Interviewer: A glycine in a helix of the target, a bacterial thioesterase, has binder phenylalanines gathered around it.

The target sequence is: MANETATYRGWKKLPDNRLGHALFSVGMIARVPYFGTVVPNVVRLEPGLCEVTAPKWFGIHNHLGTFHAIAACNLAEVAMGMLSEATVPTSHRWIPKAMNVQYLAKAESGLRAVAKLERIPDFAAVTEGTEMVVPISIYDKHGVEVVHADITTWVTPK

The starting minibinder, 69 residues long, is: QEEEEREEIAFDRFFDYFAEVVKAVERKGLDPNSDETFREVRALAVRVQAEAGGDYEAGGRRLLRAVAQ

Predicted complex (target, then binder):
């Protein structure tokens, strides 16, 4: 509790309904406007897990009408960033270090990104630095995984 | 360090205002899960935050005032 970020505390202050999710997502965009380009809506957030949706709209699709590949990467960054804000205590800081992306199928609808850790690191044991690899699966409206990303973060004590 | 702490406090207060916005919507008898309420409040929230120019706490106060009317 005392080591929670204002971001995760803010998520918990808002009700678990559509309006609460929307207002949380506006708050995230107010702090990090670049994420607004994919029109993200965070729908689940807890330590080790983030789910976020993004609609398909004319500004996000490529010349063939599919969700732009780079926009999907931005969505993966949103999911990783929010997971990290809910997971990494304020005794530590995190920064993205690398991204590996696989484009598995055409992204023809709005998308849902799921970032999920299999195990949450023991941050009390992290005294110099460690990598925290965040896997993100991105699904279309039919549940087909269209993008997979692994984002490596570098976590250090403050 | 003091600047980072002030930023965290401001962001925490910002979400206090947003929590009050949801309560105000419910007090007006509006359904926080309806598409219409979602779209209208989100659009207003986005506009108010853009006008606040990065002062998201002030944007939160303005949104609450607008919804509570």
């Amino acid at each position: 509790m005392a080591n929670e970020t204002a971001t995760y505390r803010g998520w918990k202050k808002l009700p678990d309904n559509r309006l609460g999710h929307a207002l949380f997502s506006v708050g995230m965009i107010a702090r990090v406007p670049y994420f607004g380009t994919v029109v993200p809506n965070v729908v689940r957030l807890e330590p080790g897990l983030c789910e976020v949706t993004a609609p398909k709209w004319f500004g996000i699709h490529n010349h063939l009408g599919t969700f732009h590949a780079i926009a999907a990467c931005n969505l993966a960054e949103v999911a990783m960033g929010m997971l990290s804000e809910a997971t990494v205590p304020t005794s530590h800081r995190w920064i993205p270090k690398a991204m590996n992306v696989q484009y598995l199928a055409k992204a023809e609808s709005g998308l849902r990104a799921v970032a999920k850790l299999e195990r949450i690191p023991d941050f009390a044991a992290v005294t110099e630095g460690t990598e925290m690899v965040v896997p993100i699966s991105i699904y279309d409206k039919h549940g087909v995984e269209v993008v997979h990303a692994d984002i490596t973060t570098w976590v250090t004590p403050k | 360090q003091e600047e980072e702490e002030r930023e965290e406090i401001a962001f925490d207060r910002f979400f206090d205002y947003f929590a009050e916005v949801v309560k105000a919507v419910e007090r007006k008898g509006l359904d926080p899960n309806s598409d219409e309420t979602f779209r209208e409040v989100r659009a207003l929230a986005v506009r108010v935050q853009a006008e606040a120019g990065g002062d998201y706490e002030a944007g939160g106060r303005r949104l609450l005032r607008a919804v509570a009317q």

What surrounds that glycine?

Designer: Target G27 lies in a nonpolar stretch with L19, L23, V26 and A30, bordered by positively charged R9, K13, R18 and R31. All structures and binding outcomes here are computed, not measured. Each mutant is compared with the reference, the best design so far.

Interviewer: With V to M at position 46 of the binder, is binding tightened or loosened?

Designer: Tightened, the prediction says. In helix 2, valine only grazes target V26, whereas the longer methionine lies against both V26 and I29, probably burying more nonpolar surface. This mutant becomes the reference.

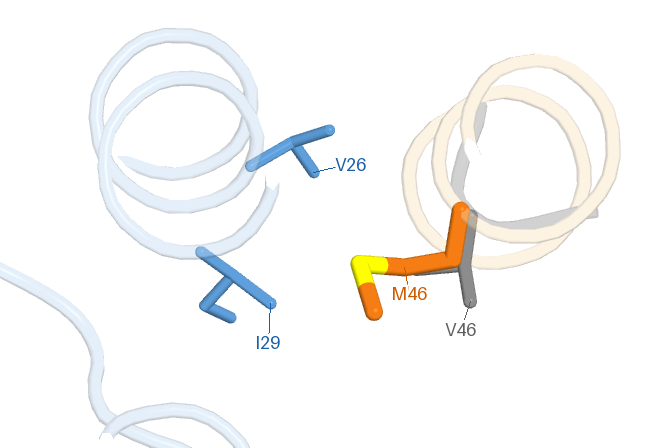
V to M at position 46 near target V26 and I29, with the old side chain gray, the new one orange and target residues blue. These views use one predicted model apiece and draw its polar contacts as dashes; only those that persist from model to model count as bonds in the text.

Interviewer: Does a mutant with E to M at position 8, D to A at 12 and A to L at 45 bind worse?

Designer: Yes, far worse, as modelled. In helix 1, position 8 loses its salt bridge to target R31 and its hydrogen bond to the A6 backbone, while position 12 loses bridges to R9 and K13. Position 45 still meets target V26. The lost charge pairs are a likely cause, though no substitution is isolated.

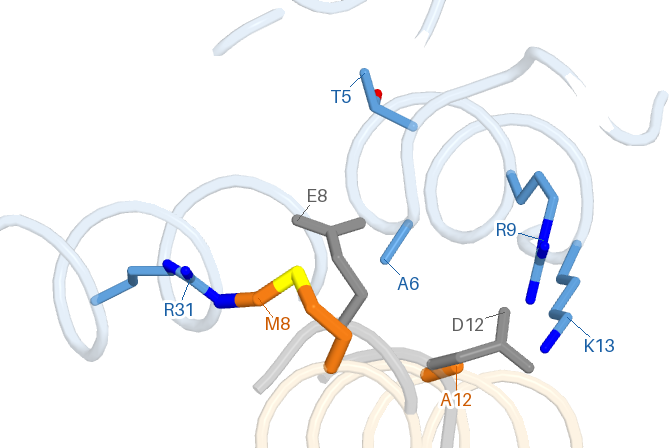
D to A at position 12 and E to M at 8, near target A6, R9, K13 and R31.

Interviewer: Do F to R at position 15 and F to N at 38 strengthen binding?

Designer: No, predicted binding weakens greatly. Binder F15 rests on target G10, L14, F24 and G27. Arginine keeps G10 and reaches A6, but sits near the like charge of R31, presumably a poor exchange. Binder N38 keeps target R18 and trades A22 and N41 for L19.

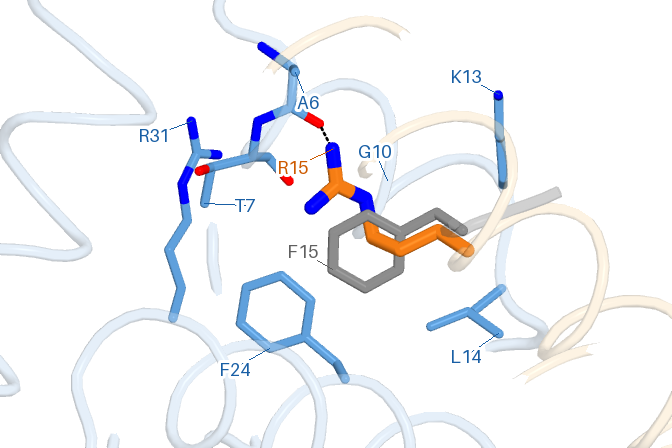
F to R at position 15, near target G10, L14, F24 and R31.

Interviewer: With V to R at position 22 and F to W at 38, is binding tighter or looser?

Designer: Looser, by prediction. Binder V22 touches target P15 and L19, and arginine retains only P15. Tryptophan gains target L19 but loses N41. A charge may suit this nonpolar patch poorly, though either substitution could be responsible.

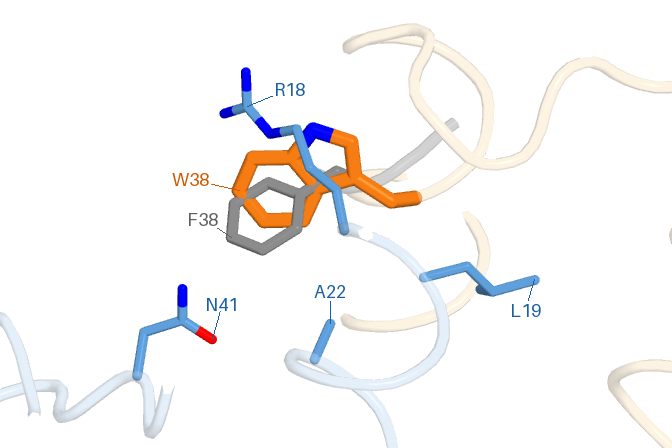
F to W at position 38, near target R18, L19, A22 and N41.

Interviewer: Is the mutant with E to Q at positions 4 and 8 going to bind worse?

Designer: Yes, it is expected to. The binder's glutamates pair with target R93 and R31 respectively. Glutamines, similar in size but neutral, lose both bridges and the hydrogen bond to target A6, suggesting that charge matters here.

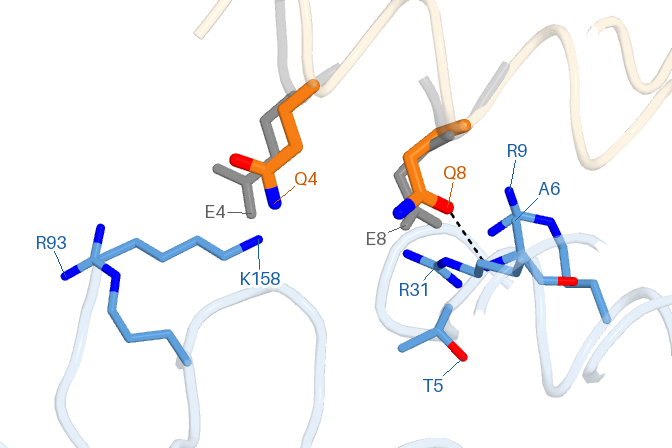
E to Q at positions 4 and 8, near target A6, R31, R93 and K158.

Interviewer: Do D to L at position 16, V to A at 25 and D to F at 35 bring stronger binding?

Designer: No, computed binding is much weaker. The salt bridges from binder D16 to target K13 and from binder D35 to target R18 disappear, and the short alanine scarcely reaches target L19. Each loss may contribute.

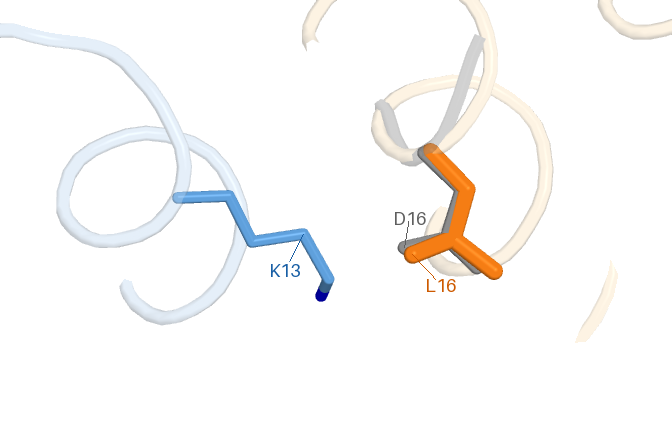
D to L at position 16, beside target K13.

Interviewer: Do F to P at position 14 and D to N at 16 tighten or loosen binding?

Designer: They loosen it, as modelled. Proline gives up phenylalanine's contact with target G27 and, lacking a backbone NH, may disturb helix 1. Asparagine still meets target K13, through a hydrogen bond instead of a salt bridge.

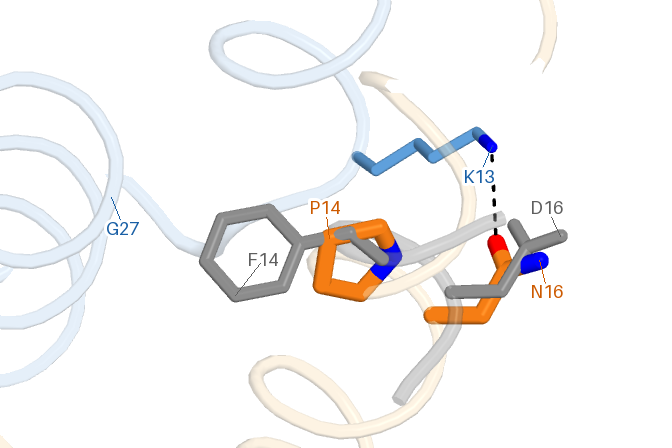
D to N at position 16 and F to P at 14, near target K13 and G27.

Interviewer: Will the mutant with V to L at position 21 bind worse?

Designer: Yes, far worse in the prediction. Both side chains sit against target L23, so the contacts don't explain it.

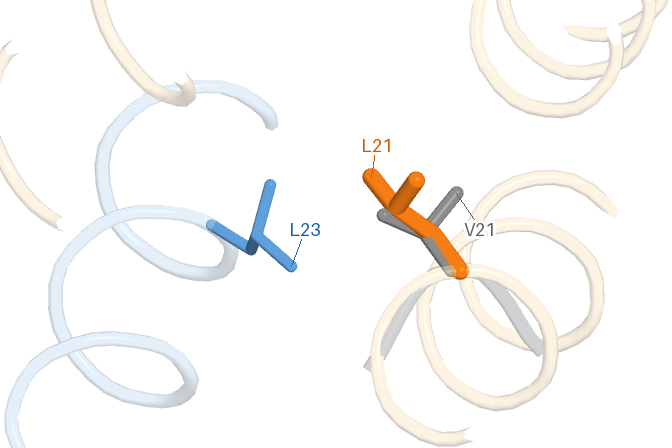
V to L at position 21, beside target L23.

Interviewer: Do V to R at position 22 and N to Q at 33 improve on the reference?

Designer: No, predicted binding weakens. Arginine keeps target P15 and L19 this time. In the binder's loop, position 33 loses its hydrogen bond to the backbone of target R18 and leans on N17 instead, which may anchor the loop less well.

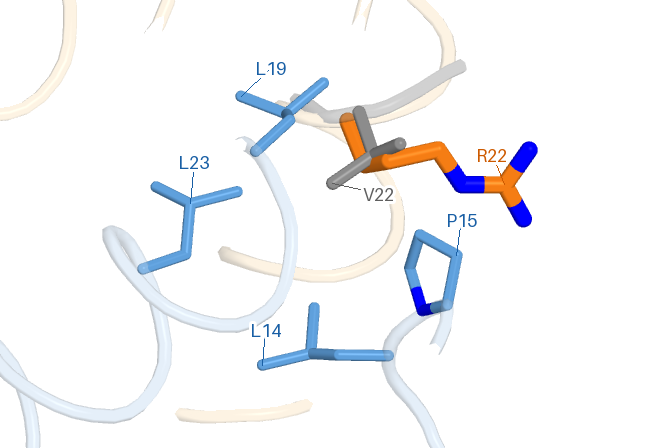
V to R at position 22, near target L14, P15, L19 and L23.

Interviewer: With Q to R at position 49, is binding tightened or loosened?

Designer: Greatly loosened, by computation. Either residue reaches target A30 from helix 2, and the contacts offer no clear cause. Added positive charge might be unwelcome at such a basic site.

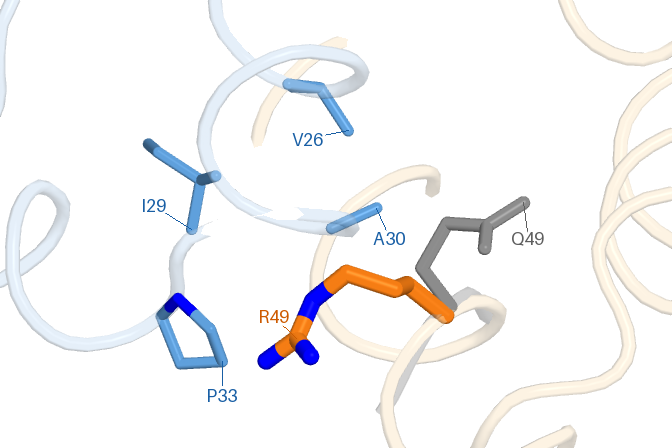
Q to R at position 49, near target V26, I29, A30 and P33.

Interviewer: Does a mutant with E to S at position 2, V to I at 22 and Q to M at 49 bind worse?

Designer: No, it is predicted to bind better. Isoleucine keeps target P15 and L19 and adds L14 and L23. Position 49 stays on target A30, and position 2 has no lasting contact either way. Fuller packing at 22 is a plausible but unisolated cause. All three substitutions carry forward.

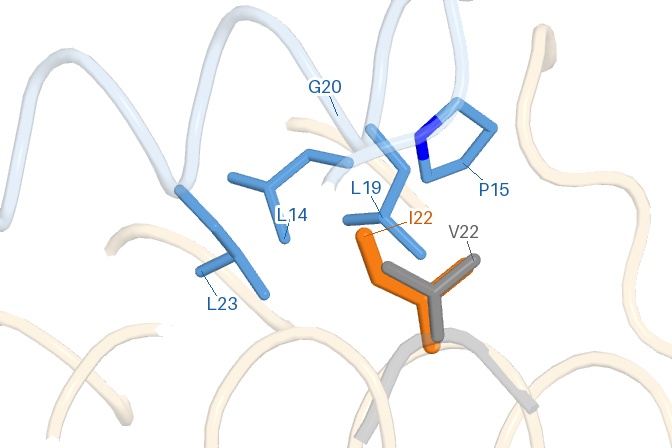
V to I at position 22, near target L14, P15, L19 and L23.

Interviewer: Does F to S at position 11 give stronger binding than this new reference?

Designer: No, modelled binding weakens. The ring spans target A6, T7, G27 and R31, while serine offers only a hydrogen bond to R31. Binder E7 and E8 also lose their bridges to that arginine, although E8 gains one to target R9.

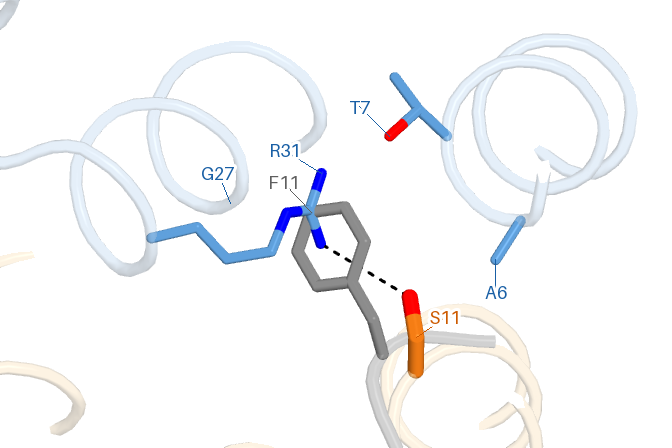
F to S at position 11, near target A6, T7, G27 and R31.

Interviewer: And with F to G at position 11, tighter or looser?

Designer: Looser, the prediction says. Glycine just brushes target A6, and the same bridges shift. Both mutants suggest that the ring supplies packing and helps position target R31.

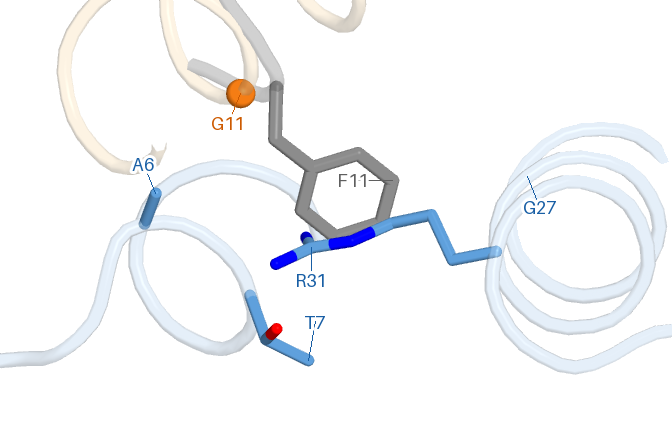
F to G at position 11, near target A6, T7, G27 and R31.

Interviewer: Is the mutant with Y to S at position 56 going to bind worse?

Designer: Yes, far worse, as computed. Tyrosine reaches from helix 3 to target A30 and R31, where serine makes no stable contact. Binder F11 and F15 also leave target G27, so the tyrosine may support neighbouring packing.

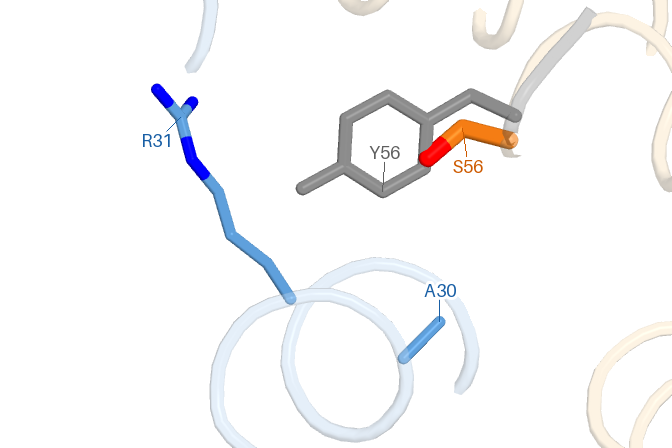
Y to S at position 56, near target A30 and R31.

Interviewer: Do F to V at position 38 and A to I at 66 strengthen binding?

Designer: Yes, stronger binding is predicted, and both carry forward. Valine keeps target R18 and exchanges A22 and N41 for L19. Binder N33 and R42 gain hydrogen bonds to target R18 and P40 respectively. A smaller residue may seat helix 2 better, or binder I66, which has no regular target contact, may help the fold.

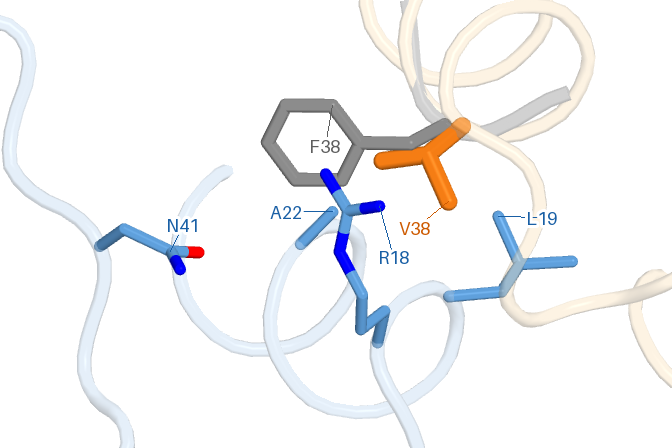
F to V at position 38, near target R18, L19, A22 and N41.

Interviewer: With M to Q at position 49, is binding tightened or loosened?

Designer: Seemingly neither, as modelled. Both residues rest on target A30, so methionine apparently adds little. The reference keeps M49.

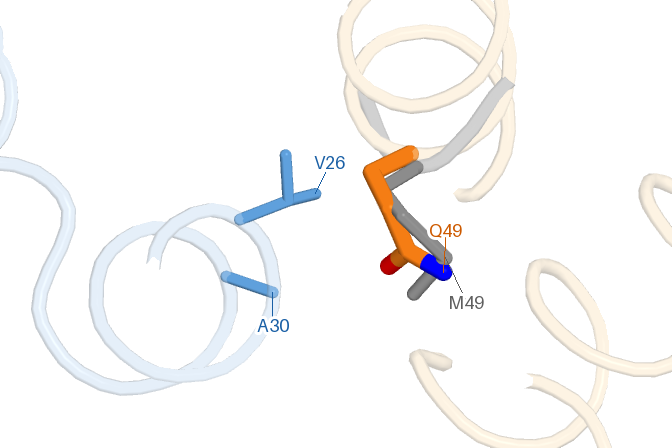
M to Q at position 49, near target V26 and A30.

Interviewer: Which design ranks best overall?

Designer: The one carrying S2, I22, V38, M46, M49 and I66. It has a confidently modelled interface and is predicted to bind far better than the start.

Its sequence is: QSEEEREEIAFDRFFDYFAEVIKAVERKGLDPNSDETVREVRALAMRVMAEAGGDYEAGGRRLLRIVAQ

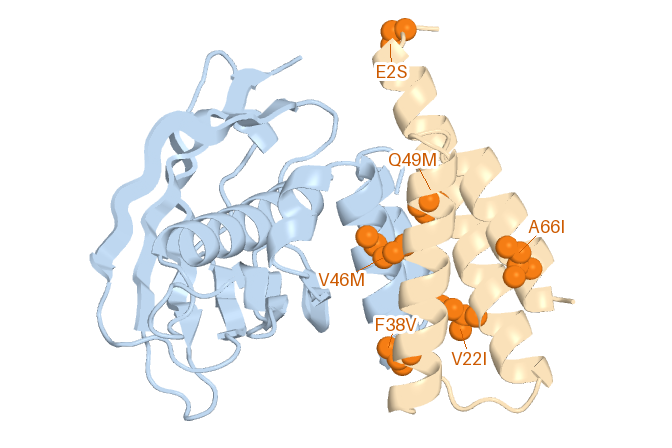
The final complex, target pale blue and binder pale orange, with side chains that differ from the start as orange spheres.

Interviewer: What does this target want from a binder?

Designer: The predictions favor a nonpolar core with an acidic rim. Binder aromatics F11, F14, F15 and Y56 cover the area around target G27 and R31, with the clearest evidence for F11 and Y56. Methionine at 46 extends the packing, and valine is preferred to leucine at 21. Combined substitutions also point to I22, V38, the loop's N33, and acids at 8, 12, 16 and 35 facing target R31, R9, K13 and R18. Position 49 accepts glutamine or methionine.

They disfavor small residues at 11 or 56 and arginine at 49. With less certainty, they also argue against arginine at 15 or 22, proline at 14, and neutralizing the rim.